# Mutating a minibinder against UreE

The target is the bacterial urease accessory protein UreE.

Target sequence: MQKAFKIKSFVDLNKIKPFDTITLTYDDRYKRRILMKSDNGLEFLLDLQKTTELRTGNFIELDDGKLLQIIAAPEKLMKATSNNHLLVMKGAWHIGNRHLPCEIDIESLTLHYDHVIKEMLEKLGLVVEVIYQPFNPEGGAYGETRTSGHKH

Starting binder sequence: MSLDDENLSEEEKEKASLIKAFLRIQARRLRNQGIAGVKKPKGPEEVSEEHVEELMKRLKNSEAFKKMVGDFSPTREDVLEILREVFREPKR

In silico complex, binder last:
Amino acid sequence: MQKAFKIKSFVDLNKIKPFDTITLTYDDRYKRRILMKSDNGLEFLLDLQKTTELRTGNFIELDDGKLLQIIAAPEKLMKATSNNHLLVMKGAWHIGNRHLPCEIDIESLTLHYDHVIKEMLEKLGLVVEVIYQPFNPEGGAYGETRTSGHKH
Amino acid sequence: MSLDDENLSEEEKEKASLIKAFLRIQARRLRNQGIAGVKKPKGPEEVSEEHVEELMKRLKNSEAFKKMVGDFSPTREDVLEILREVFREPKR
């Protein structure tokens, strides 16, 4: 059975043609050691030295050098919108105060569906709809770690 | 059971929506990348059983995604229809 000991990133993804892909939900993109199956059915053991975020667009390198590109699975999300940018900013502050991962855009906020949070955003004046798509929340500056404080 | 069956429960409708989104994503990747050893179709009429088999396999193999949808799965006709829809899309 093949093994993978590291994750690789590349500056120019257009120059990289992966051998295969692996499609993961947001919650499954934070792992250390787990048996996985690629989208084309290759079974392998992921065995990293530490728990690592499996970021969309990065690659799992198999022990024979083959690359598996990490892809975000679609999930049940909600998208809160307003053309009033102040409402979007207020929504983002409230979501961040709850330590929830969120995709932020000029007129929209996208996060995992939660009826309590949906009601809060609607009370702020945002229009909220259910959507089914890949979830790629903000990372790096504040969201690079997944804390236990809001783990579901 | 078809993904468009009017008798689906609300939970099943959510799973069907997730499966449709998954299949469209994978169909677009397949259109761009092809299948190793299989000639790329030039249009929706050249979509074959091999393409259907590939998407069914990708759905089955995504264990994280299968946790969300459970035993609910598309028919082969559902998969073929989505493949043809994607292959009809204009390329950018």

Every structure here is a prediction, and every binding outcome is inferred from those structures rather than measured.

## Lysine 57 to glutamine

What happens on changing lysine 57 to glutamine in the binder's second helix?

The mutation is predicted to be neutral, so the starting sequence remains the working design. Lys57 rests against target Asn40, whereas glutamine only grazes target Asp39. The lysine's charge and contact appear to contribute little.

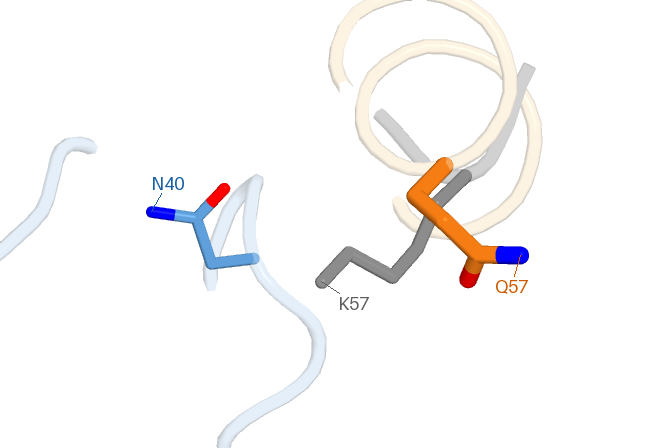
Lysine 57 to glutamine near target Asn40, with the old side chain gray, the new one orange and target residues blue. Each close-up shows one of several predicted models, with close polar atoms joined by dashes; the text follows the consensus of the predictions, so the two can differ.

## Isoleucine 25 to valine

How does shortening isoleucine 25 to valine, in the first helix, affect the design?

Predicted affinity holds about level, and isoleucine stays. Ile25 touches target Pro74 and Pro134, while valine, a carbon smaller, reaches only Pro134. Binder Ala21 gains contact with target Tyr132, which may compensate.

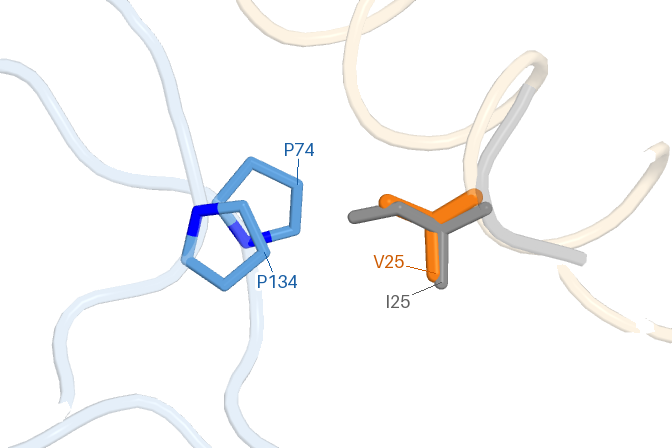
Isoleucine 25 to valine, with target Pro74 and Pro134.

## Phenylalanine 22 to valine

What follows from changing phenylalanine 22 to valine in the same helix?

Computed binding goes down sharply, and the mutation is dropped. Phe22 lies against target Thr23 and Pro74, but valine keeps only Pro74. Binder Asn61 and Ser62 lose their hydrogen bonds to the target backbone, and binder Phe65 leaves Pro74. The large ring may help seat the rest of the interface.

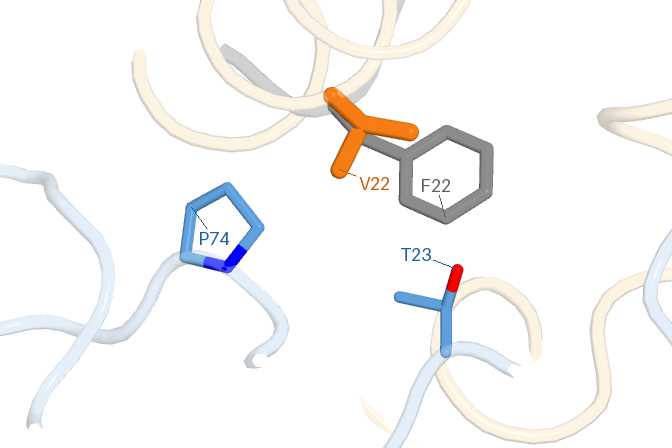
Phenylalanine 22 to valine, with target Thr23 and Pro74.

## Glutamate 14 to alanine

Earlier in the first helix, what does glutamate 14 to alanine do?

Predicted affinity falls, so glutamate stays. Glu14 contacts target Tyr132 and forms a salt bridge with target Lys76. Alanine still meets Tyr132 but cannot pair with the lysine's positive charge, a likely cause of the decline. Binder Phe22, Ser62 and Met68 also lose contacts.

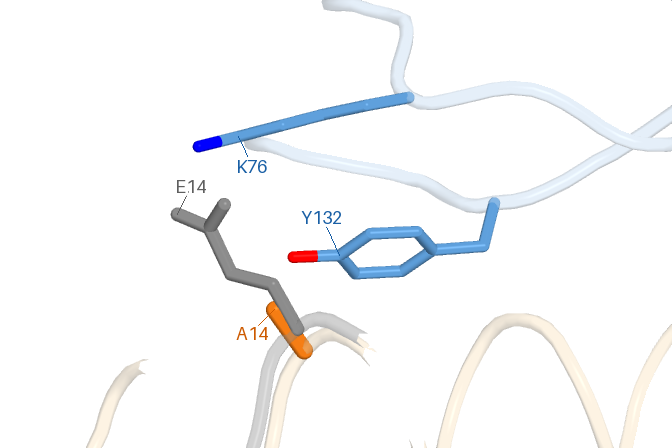
Glutamate 14 to alanine, with target Lys76 and Tyr132.

## Alanine 21 to isoleucine

How does the design fare with alanine 21 to isoleucine, also in the first helix?

This mutation is predicted to be strongly deleterious and is discarded. Ala21 sits against target Pro74, and isoleucine reaches target Tyr132 as well. Around it, binder Leu18 gains contact with Pro74 while Ile25 loses it. The branched side chain probably crowds a close fit, despite the added contacts.

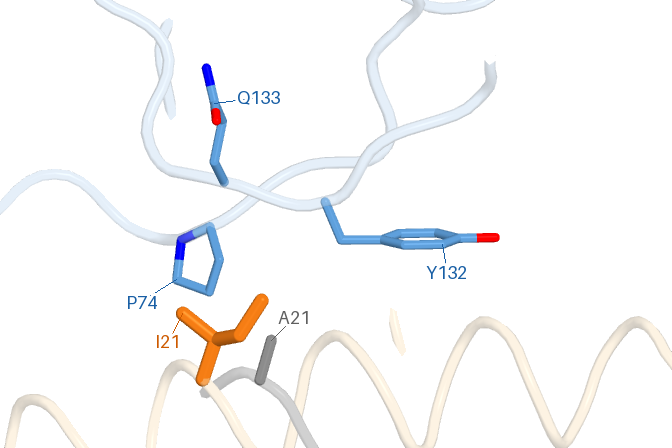
Alanine 21 to isoleucine, with target Pro74, Tyr132 and Gln133.

## Arginine 29 to valine

Farther along that helix, what is the effect of arginine 29 to valine?

Predicted affinity rises, and Val29 enters the working design. Arginine hydrogen-bonds to target Gln69 and leans on target Ile71, whereas valine only brushes target Thr21 and Ile71. Binder Gln26 gains a hydrogen bond to target Asp39. Accommodating a long, charged side chain here may cost more than its contacts return.

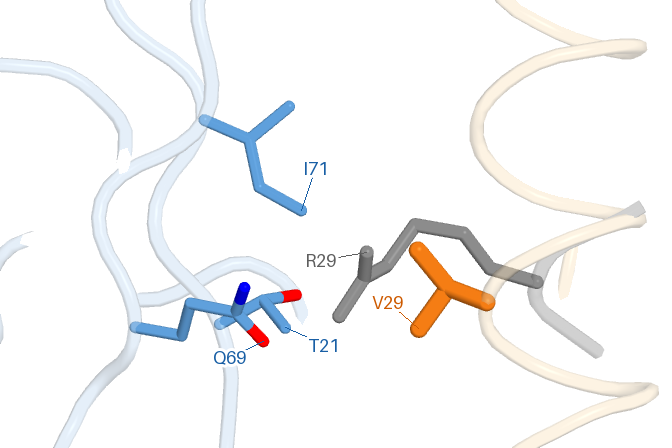
Arginine 29 to valine, with target Thr21, Gln69 and Ile71.

## Leucine 18 to phenylalanine and isoleucine 25 to valine

What if the first helix carries both leucine 18 to phenylalanine and isoleucine 25 to valine?

Computed binding is about the same, and neither is kept. Phenylalanine retains leucine's contacts with target Pro74 and Tyr132 but loses Glu75, while valine, like isoleucine, meets target Pro74 and Pro134. Binder Glu14 loses packing, perhaps offset by new contacts from binder Ala21, Val29 and Arg58.

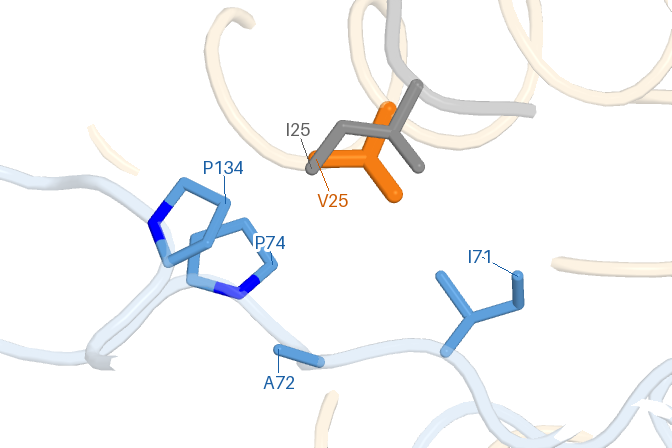
Isoleucine 25 to valine, with target Ile71, Ala72, Pro74 and Pro134.

## Valine 29 to asparagine and glutamate 54 to tyrosine

What comes of pairing valine 29 to asparagine with glutamate 54 to tyrosine in the second helix?

The pair is predicted to be neutral, leaving the working design unchanged. Asn29 settles more fully against target Ile71 than valine does. Glu54 skims target Asn40, and tyrosine finds no lasting partner. Binder Arg58 gains a salt bridge to target Asp20 while binder Gln26 loses its bond to target Asp39, among shifts that may cancel.

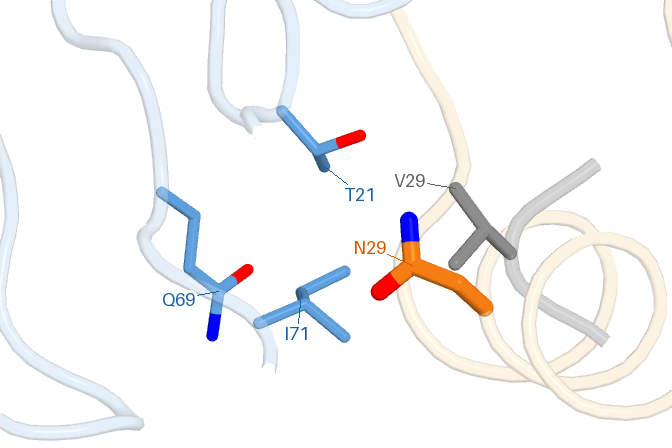
Valine 29 to asparagine, with target Thr21, Gln69 and Ile71.

## Lysine 57 to glutamine alongside Val29

With Val29 in the binder, how does lysine 57 to glutamine fare?

Again predicted affinity hardly moves, and lysine stays. Glutamine gives up the contact with target Asn40, while binder Arg58 gains polar interactions with target Asp20 and Thr21. Lys57 seems dispensable in both backgrounds.

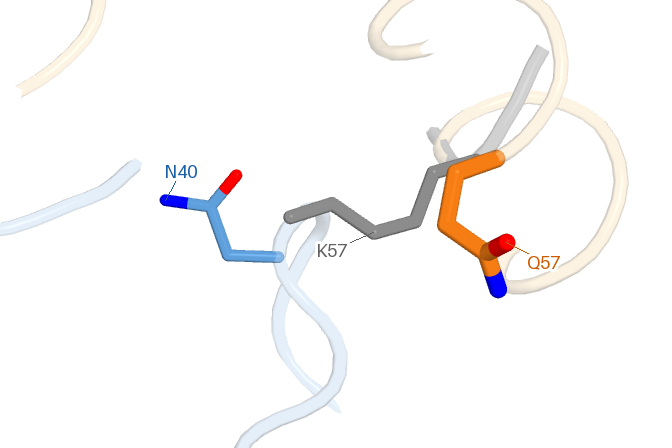
Lysine 57 to glutamine, with target Asn40.

## Leucine 18 to methionine

What does leucine 18 to methionine do in the first helix?

Computed binding goes down, so leucine is retained. Leu18 spans target Pro74, Glu75 and Tyr132, but methionine meets only Tyr132. Since phenylalanine keeps Pro74 in the earlier neutral pair, covering both Pro74 and Tyr132 may be what matters.

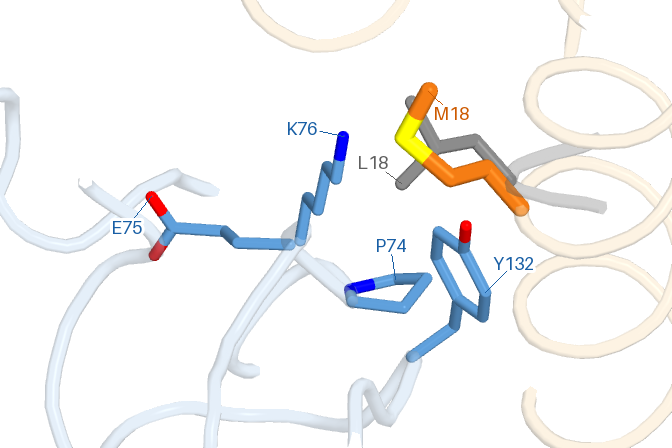
Leucine 18 to methionine, with target Pro74, Glu75, Lys76 and Tyr132.

## Arginine 58 to asparagine and serine 62 to tyrosine

How does arginine 58 to asparagine, in the second helix, combine with serine 62 to tyrosine in the following loop?

Predicted affinity is much lower, and both are dropped. Asn58 still touches target Asp39 but lacks arginine's hydrogen bond to target Asn40. Tyr62 preserves serine's bond to the backbone of target Thr23, adds one to Thr25, and presses against Thr23, Leu24 and Ala73. However, binder Asn61, Phe65 and Met68 lose contacts. The bulky ring may displace these neighbors, though neither mutation is tested alone.

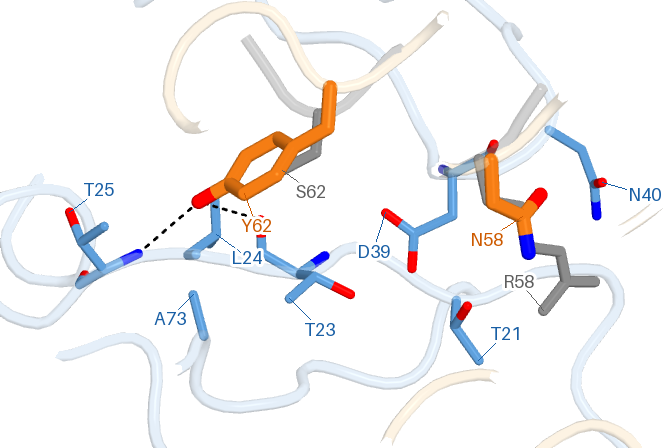
Serine 62 to tyrosine and arginine 58 to asparagine, with target Thr21, Thr23, Leu24, Thr25, Asp39, Asn40 and Ala73.

## Phenylalanine 65 to tyrosine

In the third helix, what results from phenylalanine 65 to tyrosine?

The added hydroxyl is predicted to be tolerated, with no clear gain, and is not adopted. Tyrosine loses phenylalanine's steady contact with target Pro74. Binder Met68 moves onto that proline and binder Lys67 forms a salt bridge with target Asp28, possibly making up the difference.

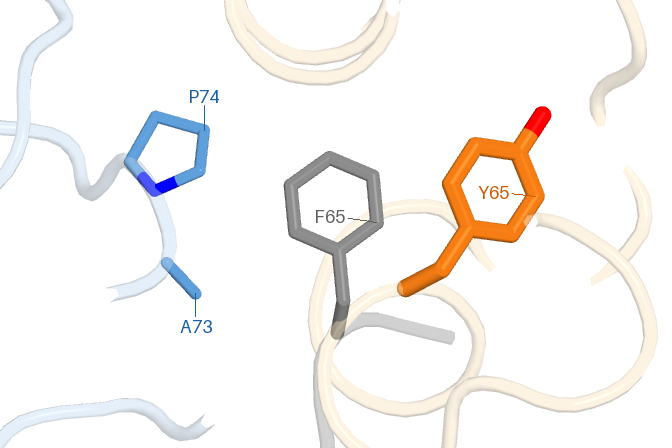
Phenylalanine 65 to tyrosine, with target Ala73 and Pro74.

## Phenylalanine 65 to methionine

At the same position, what results from phenylalanine 65 to methionine?

Computed binding goes up, and Met65 joins the working design. Both side chains touch target Pro74, and binder Lys57, Asn61 and Ser62 actually lose interactions, so the contacts do not explain the gain. A flexible chain may simply fit the proline more comfortably than either aromatic ring.

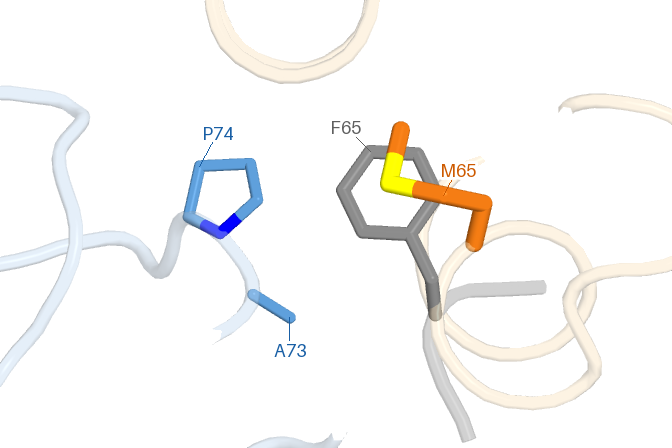
Phenylalanine 65 to methionine, with target Ala73 and Pro74.

## Glutamate 54 to leucine and arginine 58 to leucine

What happens when the second helix takes glutamate 54 to leucine and arginine 58 to leucine?

Together they are predicted to be beneficial, and both are carried forward. Position 54 still only skims target Asn40. Arg58 here contacts just target Asp39, whereas Leu58 covers Asn40 too. Binder Lys57 and Asn61 also gain interactions with Asn40, although binder Gln26 loses its hydrogen bond to target Thr23. The helix may sit more snugly against this target loop, but neither leucine can be credited separately.

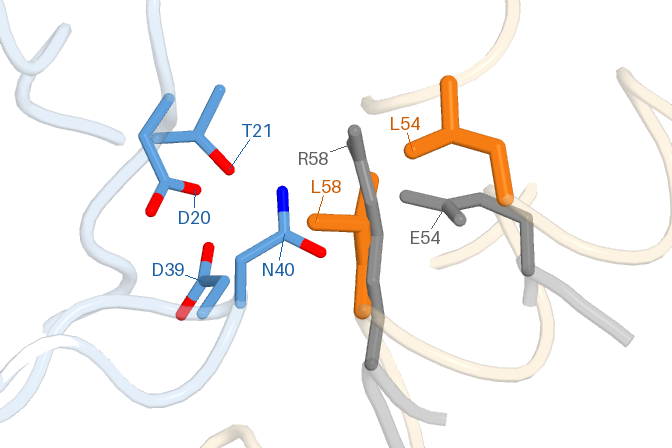
Arginine 58 to leucine and glutamate 54 to leucine, with target Asp20, Thr21, Asp39 and Asn40.

## Alanine 36 to proline and glutamate 63 to lysine

What is the effect of alanine 36 to proline, in a loop, together with glutamate 63 to lysine in the third helix?

The combination is predicted to be damaging and is set aside. Ala36 touches target Phe19 and shares a backbone hydrogen bond with target Pro18. Proline lies against target Lys17, Pro18 and Phe19 but has no amide hydrogen to donate. Lys63 loses glutamate's contact with target Lys37, plausibly through charge repulsion. Either loss could be responsible.

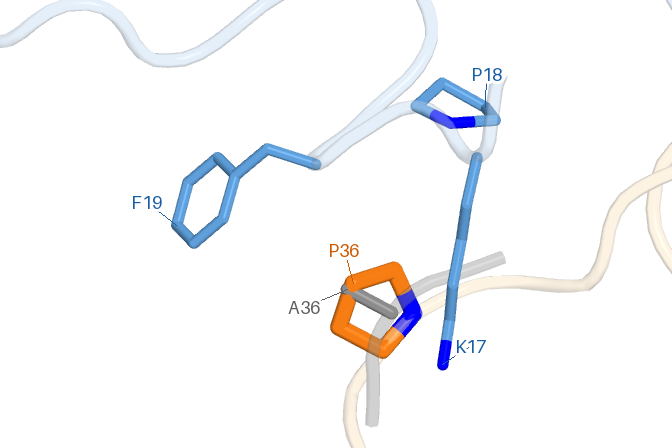
Alanine 36 to proline, with target Lys17, Pro18 and Phe19.

## Leucine 54 to phenylalanine

How does the design respond to leucine 54 to phenylalanine in the second helix?

There is little change in computed binding, so leucine stays. Both residues only graze target Asn40, suggesting a peripheral position where a larger hydrophobic group has little to cover.

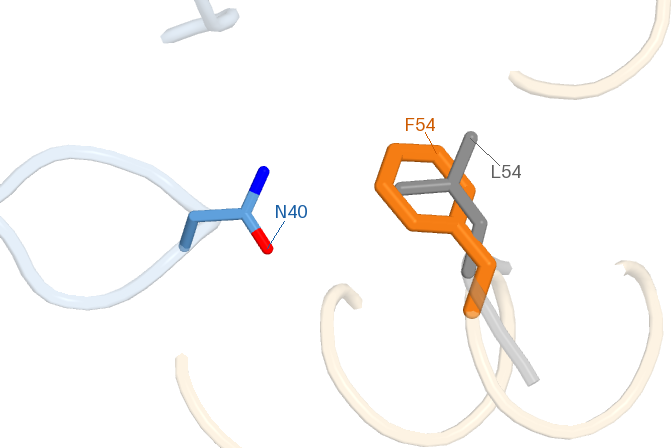
Leucine 54 to phenylalanine, with target Asn40.

## Valine 29 to leucine

What does lengthening valine 29 to leucine do in the first helix?

The mutation is predicted to be neutral, and valine remains. Leucine turns light touches on target Pro18, Gln69 and Ile71 into fuller packing. Meanwhile binder Ile25 loses Ile71 and binder Gln26 no longer rests on target Thr21, so the exchange may be even.

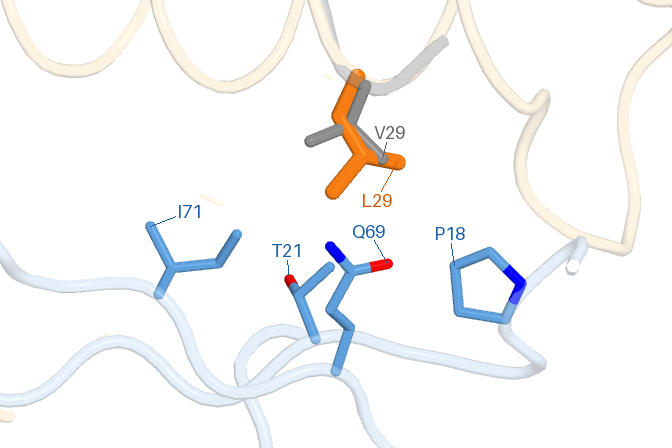
Valine 29 to leucine, with target Pro18, Thr21, Gln69 and Ile71.

## The final design and what UreE wants from a binder

The best design combines arginine 29 to valine, glutamate 54 to leucine, arginine 58 to leucine and phenylalanine 65 to methionine. Its predicted affinity is much higher than that of the start, and its interface is modelled with confidence.

Final binder sequence: MSLDDENLSEEEKEKASLIKAFLRIQARVLRNQGIAGVKKPKGPEEVSEEHVELLMKLLKNSEAMKKMVGDFSPTREDVLEILREVFREPKR

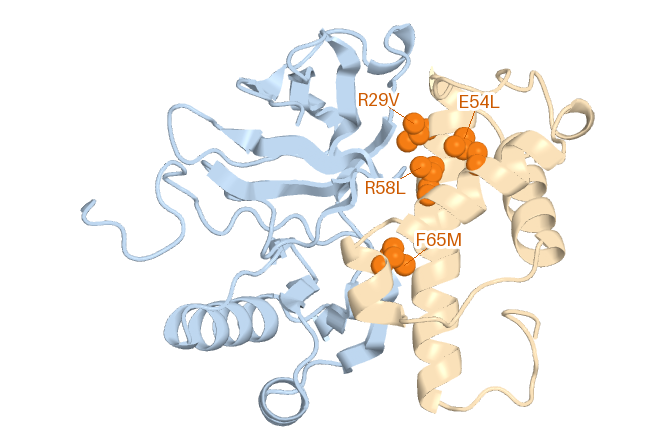
The final complex, with the target pale blue, the binder pale orange and side chains that differ from the start as orange spheres.

The predictions favor a first helix fitted closely to target Pro74 and Tyr132. On the binder, that means an acidic Glu14 facing target Lys76, a Leu18 that covers both the proline and the tyrosine, a small Ala21, and a large Phe22 reaching target Thr23. Binder position 25 accepts isoleucine or valine, and position 29 does better with valine or leucine than with arginine.

Elsewhere on the binder, the predictions favor flexible Met65 against target Pro74 and the leucine pair at 54 and 58 beside target Asp39 and Asn40, with some latitude at 54 and 57. They disfavor adding bulk at 21, shrinking 22, alanine at 14 and methionine at 18. Judging from paired mutations only, they also favor keeping a backbone hydrogen bond donor at 36 with glutamate at 63, and avoiding tyrosine at 62 with asparagine at 58.